Shaping a nanobody against 8-oxo-dGTP diphosphatase

A site that mixes oily and polar groups poses a chemical problem: a binder gains by covering the oily ones, but must repay each polar group it strips of water. The site on our target, a bacterial 8-oxo-dGTP diphosphatase from the Terrabacteria group, is such a mixture, spread over strands, a helix and loops. Every structure and binding effect here is a computed estimate, presumably reasonable but never measured.

Target sequence: MTEENYAPGQVDVVGAVILANGRVLAARRGASMSLAGYWEFPGGKIELDEDPQAALRREVLEELGCEIEVGPRIETTRHEYSFGTVMFTSFWATIDDGEPIASEHSELRWCTPNELSDLRWAPADLPTVERVRTLLETNST

Starting nanobody: QVQLVESGGGLVQVGGSLRLSCVVSGSVSNLPQVGWYRQAPGKRREMVADILPEEFKRYAGSVKGRFTISRDNAKKTSYLQMNNVKPEDTGVYYCRLYYLGEYWGQGTQVTVSS

Structure prediction before any mutation:
Amino acid sequence: MTEENYAPGQVDVVGAVILANGRVLAARRGASMSLAGYWEFPGGKIELDEDPQAALRREVLEELGCEIEVGPRIETTRHEYSFGTVMFTSFWATIDDGEPIASEHSELRWCTPNELSDLRWAPADLPTVERVRTLLETNST
Amino acid sequence: QVQLVESGGGLVQVGGSLRLSCVVSGSVSNLPQVGWYRQAPGKRREMVADILPEEFKRYAGSVKGRFTISRDNAKKTSYLQMNNVKPEDTGVYYCRLYYLGEYWGQGTQVTVSS
């Protein structure tokens, strides 16, 4: 028995910062999910040997029923939860086809940059939230 | 407050090139998302190109490979480079800025002639 490549509790996750009409899409985790009620960028686990961008397109299609174009990477964050370590990589994205409809999430919300601060974000997503707010600000300095 | 002024339109021959500019003035220091739209007579305004943070660019299928959107934050200006223009590119071109809402310019006419 080999335990090579086993990292107990570590998960590689991708998330999409979907930008449309100056707003980003936030998704509230449903009751059956860990961190239920917390907000996140939609996404999911990267499968073995799967491209991060391909994983993101697959997960968003599954969760929201829409097709996205995946843009540049925003941030990679390592966060340790009580249930394990998450390696979260976020990407800009835009909708190519369809309209987001929640299937597993309890709520979807299109947020302006200022409104992002009003949500209780999953801790792994917080560095991305802060970077997105900064990148979308029009009144700097 | 915030104003957008398009320029650079005019008459251009099929297959030719034209560069549109959109200058943003007012209390903005950055242009995080700028779009270009066009409207032919009797038709609805449609998206042509969009530029998002970190140079993430999108194009309508009808212009991909022919048009290039760009942005110069120091000049608070967006550009739309139109190459190999076609008659269906004729219309009024508008820039659009998202800043606590949305803002539009007054438009600049592009007419493609043979």
């Amino acid at each position: 028995m080999t335990e090579e490549n086993y990292a107990p509790g570590q998960v590689d996750v991708v998330g999409a910062v979907i930008l449309a009409n100056g707003r980003v899409l936030a998704a509230r985790r449903g009751a059956s999910m860990s961190l239920a009620g917390y907000w996140e960028f939609p996404g999911g686990k990267i499968e073995l040997d799967e491209d991060p961008q391909a994983a993101l397109r697959r997960e968003v299609l599954e969760e929201l029923g829409c097709e996205i174009e995946v843009g540049p990477r925003i941030e990679t964050t390592r966060h340790e939860y009580s249930f394990g370590t998450v390696m979260f990589t976020s990407f800009w994205a835009t909708i190519d086809d369809g309209e987001p409809i929640a299937s597993e999430h309890s709520e979807l919300r299109w947020c302006t940059p200022n409104e992002l601060s009003d949500l209780r974000w999953a801790p792994a997503d917080l560095p991305t939230v802060e970077r997105v707010r900064t990148l979308l600000e029009t009144n700097s300095t | 407050q915030v104003q957008l002024v398009e320029s650079g339109g005019g008459l251009v021959q099929v297959g030719g090139s034209l560069r549109l500019s959109c200058v943003v003035s007012g209390s903005v220091s950055n242009l995080p998302q700028v779009g270009w739209y066009r409207q032919a007579p009797g038709k609805r305004r449609e998206m042509v190109a969009d530029i998002l943070p970190e140079e993430f660019k999108r194009y309508a299928g009808s212009v991909k490979g022919r048009f290039t959107i760009s942005r110069d934050n120091a000049k608070k200006t967006s550009y739309l480079q139109m190459n190999n223009v076609k008659p269906e590119d004729t219309g009024v071109y508008y820039c659009r800025l998202y800043y606590l809402g949305e803002y539009w310019g007054q438009g600049t006419q592009v007419t493609v002639s043979s």

Numbering runs sequentially along each chain and follows no antibody scheme. At the outset, the binder's CDR1 lies by the target's C-terminal tail, CDR2 covers the strands around target Trp92, and CDR3 reaches both the tail and the loop at target Asn21. Each step swaps binder residues in the running best, initially the starting nanobody.

We begin with Phe56 to Glu in CDR2. The phenylalanine lies against target Glu69, Gly71, Pro72, Trp92, Ala93 and Thr94. Predicted affinity falls sharply relative to the running best, and no reliable pose emerges. The swap probably costs twice, removing a broad ring and placing a negative charge near target Glu69.

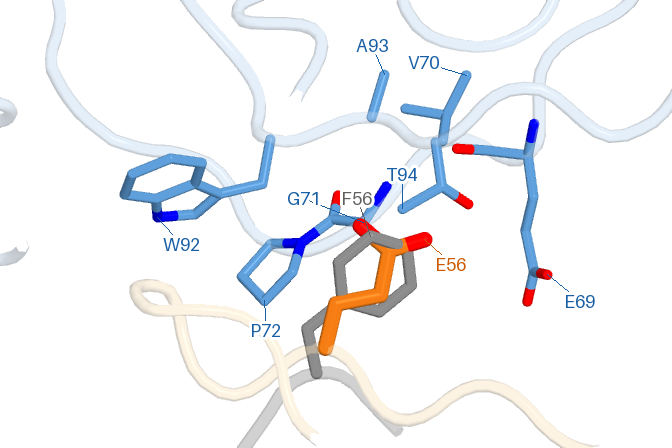
Phe56 to Glu, overlaid on the earlier pose near target Glu69, Pro72 and Trp92, with the old side chain gray, the new one orange and target residues blue. Only one of the repeated predictions is pictured each time, with dashes for its possible hydrogen bonds; the text goes by what most predictions agree on, which may be fewer bonds.

Next come Ser27 to His and Asn30 to Gln in CDR1. The serine grazes target Asn139, and the asparagine grazes target Glu137 and Thr138. In this variant, the modelled bond with the target is weaker than in the running best. Its placement is uncertain, and such faint original contacts do not explain the loss or single out either swap.

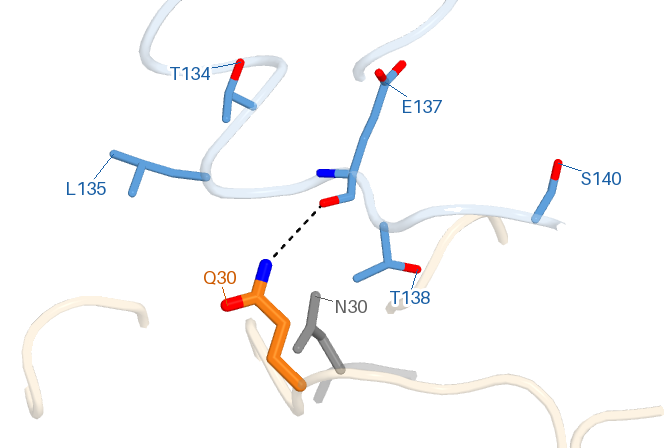
Asn30 to Gln near target Glu137 and Thr138.

Now take Phe56 to Trp, back on the patch around target Pro72 and Trp92. With this swap, the binder is predicted to grip the target far better, and it becomes the running best. Tryptophan keeps the old contacts and adds target Val70. Binder Arg58 gains a salt bridge to target Glu69 and a hydrogen bond to target Thr94, while binder Gln33 loses its hydrogen bond to target Gly22. The larger ring likely covers the strands more fully and helps seat CDR2.

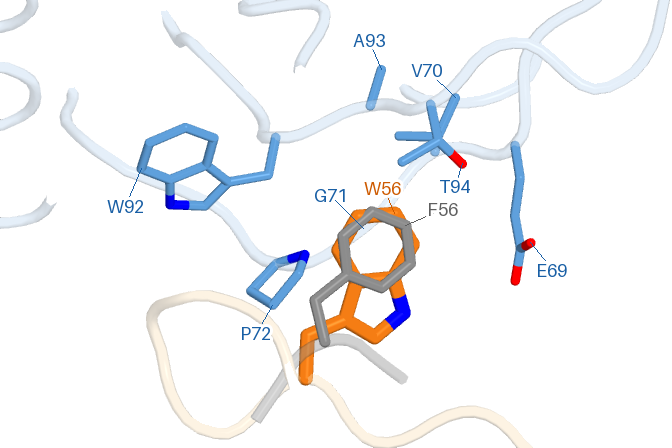
Phe56 to Trp against target Val70, Gly71, Pro72 and Trp92.

The following step is Arg58 to Gly, at the CDR2 residue making those links to target Glu69 and Thr94. Computed affinity drops steeply, with no trustworthy pose. Glycine can supply neither side-chain interaction, and may also loosen the backbone.

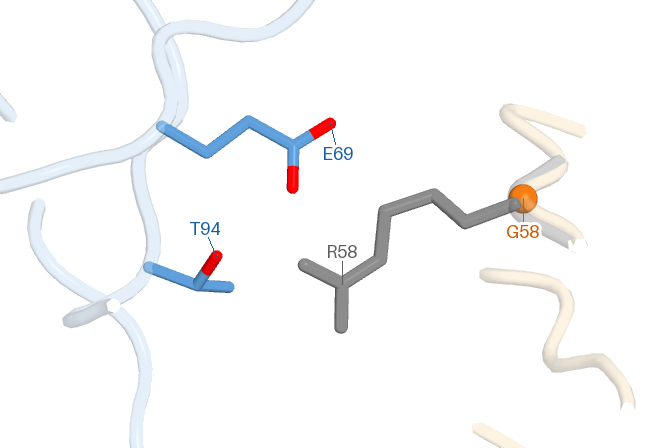
Arg58 to Gly, overlaid on the earlier pose near target Glu69 and Thr94.

Consider Glu54 to Met, also in CDR2. The glutamate rests on target Pro72, Trp92 and Leu135 and forms a salt bridge with target Arg131. The predicted bond is stronger than in the running best, so Met54 is carried forward with Trp56. Methionine gives up the salt bridge, keeps the other contacts and reaches target Ile74. A flexible nonpolar chain plausibly suits these oily neighbours better than a charge that must shed water to sit among them.

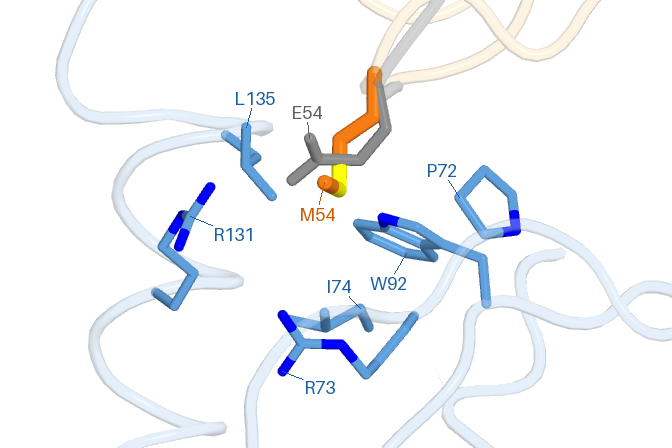
Glu54 to Met among target Pro72, Ile74, Trp92, Arg131 and Leu135.

We then pair Ser29 to Gly in CDR1 with Leu52 to His in CDR2. The serine hydrogen-bonds to the backbone of target Ser140, while the leucine only brushes target Leu19 and Thr94. This binder is expected to grip much worse, and it finds no dependable pose. A lost hydroxyl or a polar ring near target Leu19 could each be responsible.

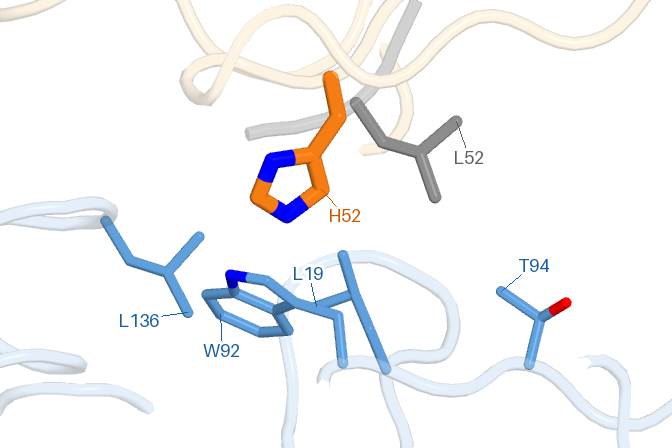
Leu52 to His, overlaid on the earlier pose near target Leu19 and Thr94.

Trp56 to Leu replaces the ring spanning target Glu69 to Pro72 and Trp92 to Thr94. Predicted affinity decreases greatly, and the pose is unresolved. With tryptophan ahead of phenylalanine, and both leucine and glutamate faring poorly, this patch seems to call for a broad aromatic face, which oiliness alone cannot replace.

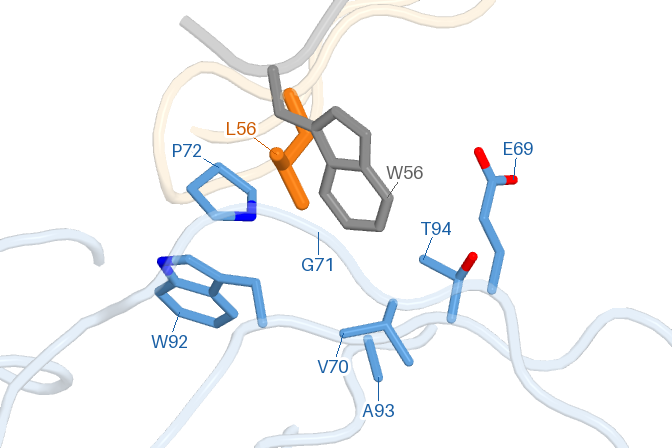
Trp56 to Leu, overlaid on the earlier pose near target Gly71, Pro72 and Trp92.

Another step combines Pro53 to Tyr in CDR2 with Arg96 to Lys in CDR3. The proline sits on target Leu19 and Trp92, and the arginine just reaches target Asn21. The computed bond is weaker than in the running best. Tyrosine adds target Leu135 and Leu136, lysine holds no steady contact, and binder Leu100 leaves target Thr112. Either swap may be at fault, but touching more of the target clearly does not guarantee a better prediction.

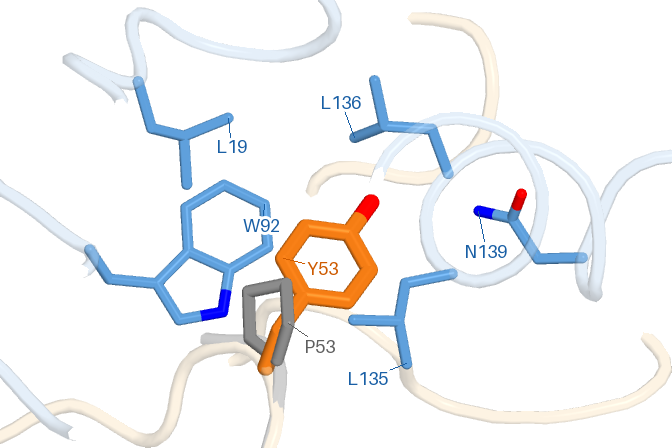
Pro53 to Tyr among target Leu19, Trp92, Leu135 and Leu136.

Arg96 to Gly, on its own, removes the side chain that skims target Asn21. The binder is predicted to grip worse. Glycine makes no lasting contact, while binder Leu52 settles onto target Leu19. The contacts explain little here; glycine may leave the base of CDR3 too flexible.

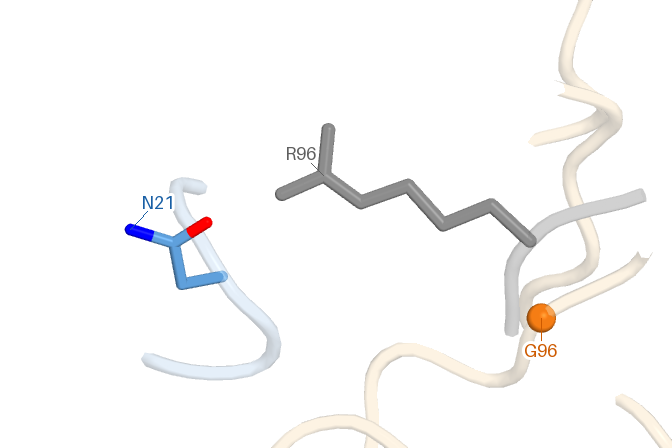
Arg96 to Gly near target Asn21.

Now Leu52 to Gly comes with Leu100 to Thr. The first leucine lightly touches target Leu19 and Thr94, and the second, in CDR3, leans on target Thr112. Modelled affinity is greatly reduced, and the binder cannot be placed with confidence. Both swaps remove nonpolar bulk, and their effects cannot be separated.

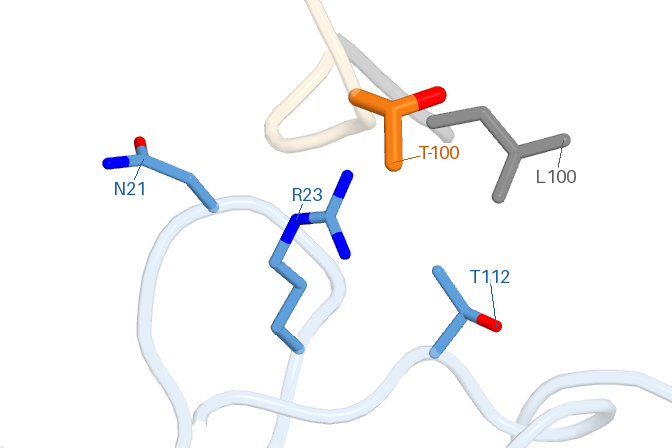
Leu100 to Thr, overlaid on the earlier pose near target Asn21, Arg23 and Thr112.

We turn to Ser29 to Thr with Arg96 to Asn, changing the residues that meet target Ser140 and Asn21 respectively. The predicted bond is about as strong as in the running best, which stays in place. Neither new residue keeps a steady contact, but binder Tyr98 gains a hydrogen bond to target Asn21, perhaps in compensation. In this pairing, at least, arginine appears dispensable at 96.

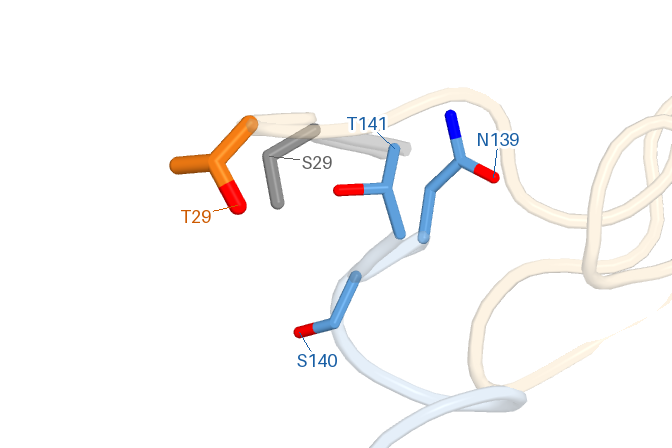
Ser29 to Thr, made alongside Arg96 to Asn, near target Asn139, Ser140 and Thr141.

Ser29 to Thr alone again alters the residue bonded to the backbone of target Ser140. The binder is expected to grip about the same, and serine is retained. Threonine hydrogen-bonds to the backbone of target Thr138 and Ser140. Since the outcome is similar with or without these bonds, the contacts at this position probably contribute little net strength.

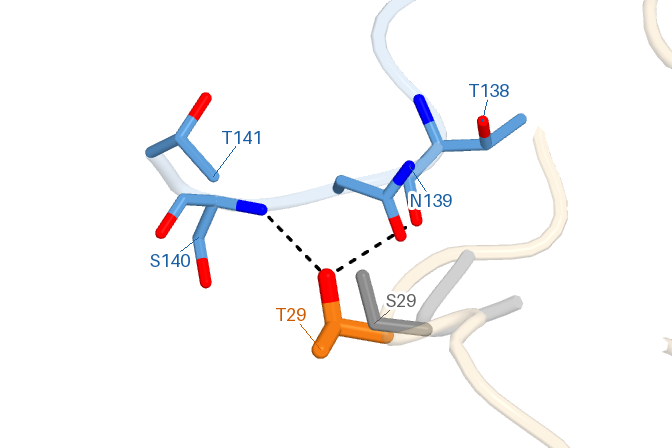
Ser29 to Thr beside target Thr138, Asn139 and Ser140.

Pro53 to Ala trims the ring resting on target Leu19 and Trp92. Predicted affinity decreases markedly. Alanine still touches target Trp92 but loses target Leu19. Proline also restricts the backbone, so the likely cost is a looser CDR2 as well as poorer packing.

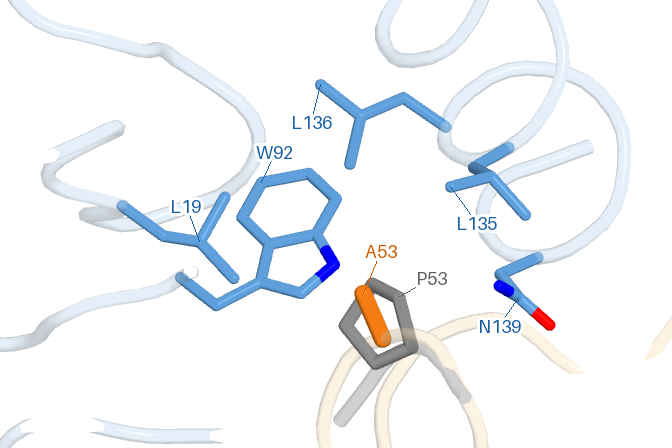
Pro53 to Ala near target Leu19 and Trp92.

Leu52 to Asn changes only the residue at the edge of target Leu19 and Thr94. The modelled bond is far weaker than in the running best, and no convincing pose appears. So light a contact hardly explains this. Leucine may support the shape of CDR2 or shelter target Leu19 from water, which would also fit the losses in the pairs containing histidine or glycine here.

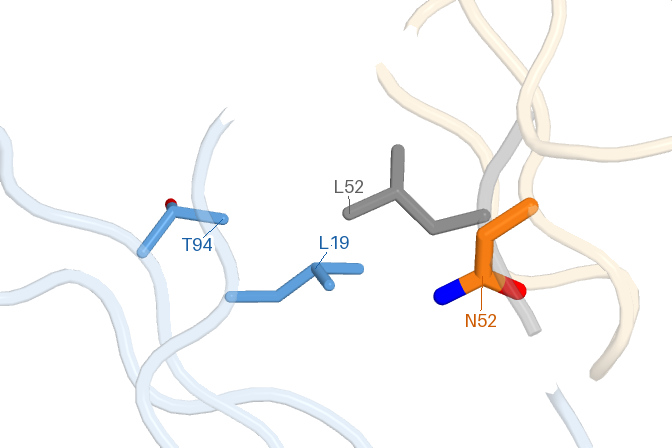
Leu52 to Asn, overlaid on the earlier pose near target Leu19 and Thr94.

Take Arg58 to Lys together with Tyr99 to Val. The arginine bonds to target Glu69 and Thr94, while the tyrosine, in CDR3, has no steady contact at this stage. The binder is predicted to grip better, and both swaps join the running best. Lysine preserves the salt bridge and hydrogen bond, valine nestles against target Thr138, and binder Met54 slips off target Ile74. Keeping the charge while adding a compact contact may account for the gain, though neither swap can claim it alone.

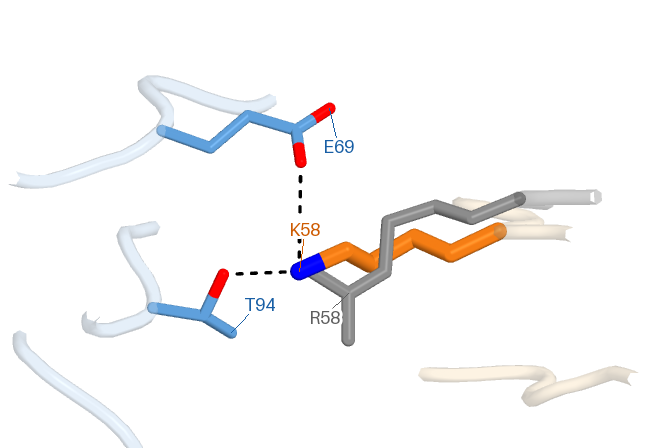
Arg58 to Lys beside target Glu69 and Thr94.

Pro53 to Trp changes a residue whose contact is now with target Trp92. Computed affinity falls a long way, leaving no credible pose. Since the smaller alanine also fares badly, the likeliest lesson is that proline's particular shape and stiffness matter, with crowding a possible added cost here.

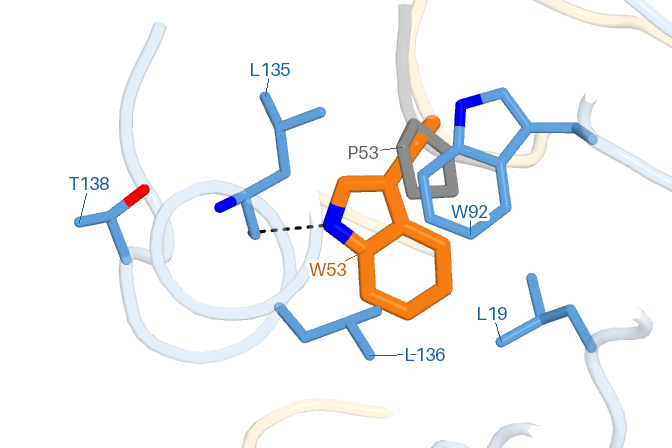
Pro53 to Trp, overlaid on the earlier pose near target Leu19, Trp92 and Leu136.

In CDR3, Tyr98 to Arg replaces a ring lying against target Asn21. The predicted bond is weaker than in the running best. Arginine still touches that asparagine, but binder Arg96 loses a hydrogen bond to it. Two nearby positive charges may disturb each other, or the flat ring may simply fit better.

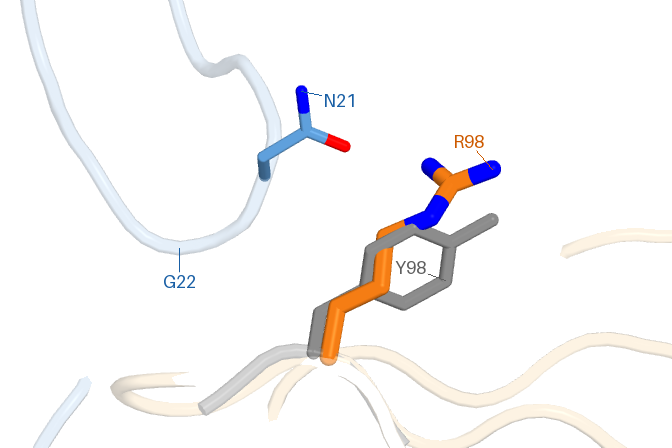
Tyr98 to Arg near target Asn21 and Gly22.

Consider Pro53 to Phe with Met54 to Ile. The proline touches target Trp92, and the methionine touches target Pro72 and Leu135. This binder is expected to grip far worse. Its pose shifts, with phenylalanine reaching target Leu19, Trp92, Leu135, Leu136 and Asn139, and isoleucine meeting only target Trp92. Binder Ser29 and Pro32 lose contacts with target Thr138. The new CDR2 shape may pull CDR1 out of place, although the blame cannot be assigned to one swap.

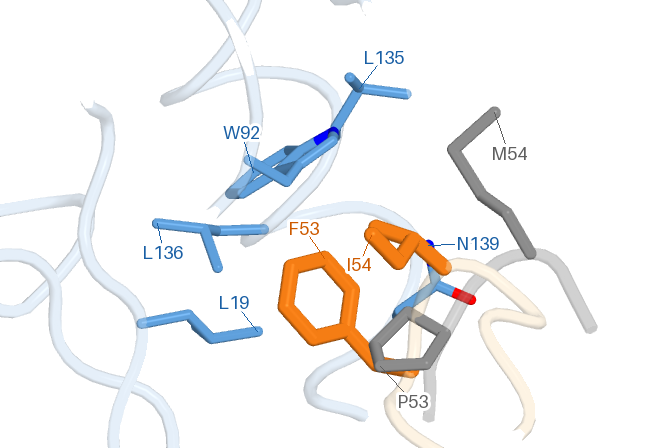
Pro53 to Phe and Met54 to Ile near target Leu19, Trp92 and Leu135, with the old binder overlaid on the new pose.

The best design overall carries Glu54 to Met, Phe56 to Trp, Arg58 to Lys and Tyr99 to Val. It is predicted to bind far better than the start, with a confidently modelled interface.

Final nanobody: QVQLVESGGGLVQVGGSLRLSCVVSGSVSNLPQVGWYRQAPGKRREMVADILPMEWKKYAGSVKGRFTISRDNAKKTSYLQMNNVKPEDTGVYYCRLYVLGEYWGQGTQVTVSS

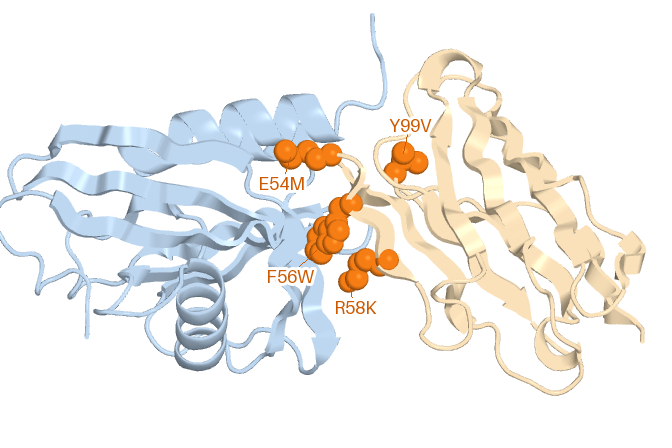
The whole final complex, with the target pale blue, the binder pale orange and the side chains that differ from the start as orange spheres.

For this target, the predictions favor an interface carried by CDR2. They call for a broad aromatic at binder position 56, best tryptophan, over the strands at target Gly71 and Trp92; a flexible nonpolar chain at 54 by target Pro72 and Leu135; and a positive side chain at 58 for target Glu69 and Thr94. They also favor keeping Leu52 and Pro53, despite their modest contacts.

At the edges, the predictions favor tyrosine at binder position 98 against target Asn21, accept serine or threonine at 29, and support valine at 99 when paired with Lys58. They argue against an acid or a smaller aliphatic chain at 56, glycine at 58 or 96, a polar residue at 52, arginine at 98, and replacing Pro53, even with a ring that reaches more of the target.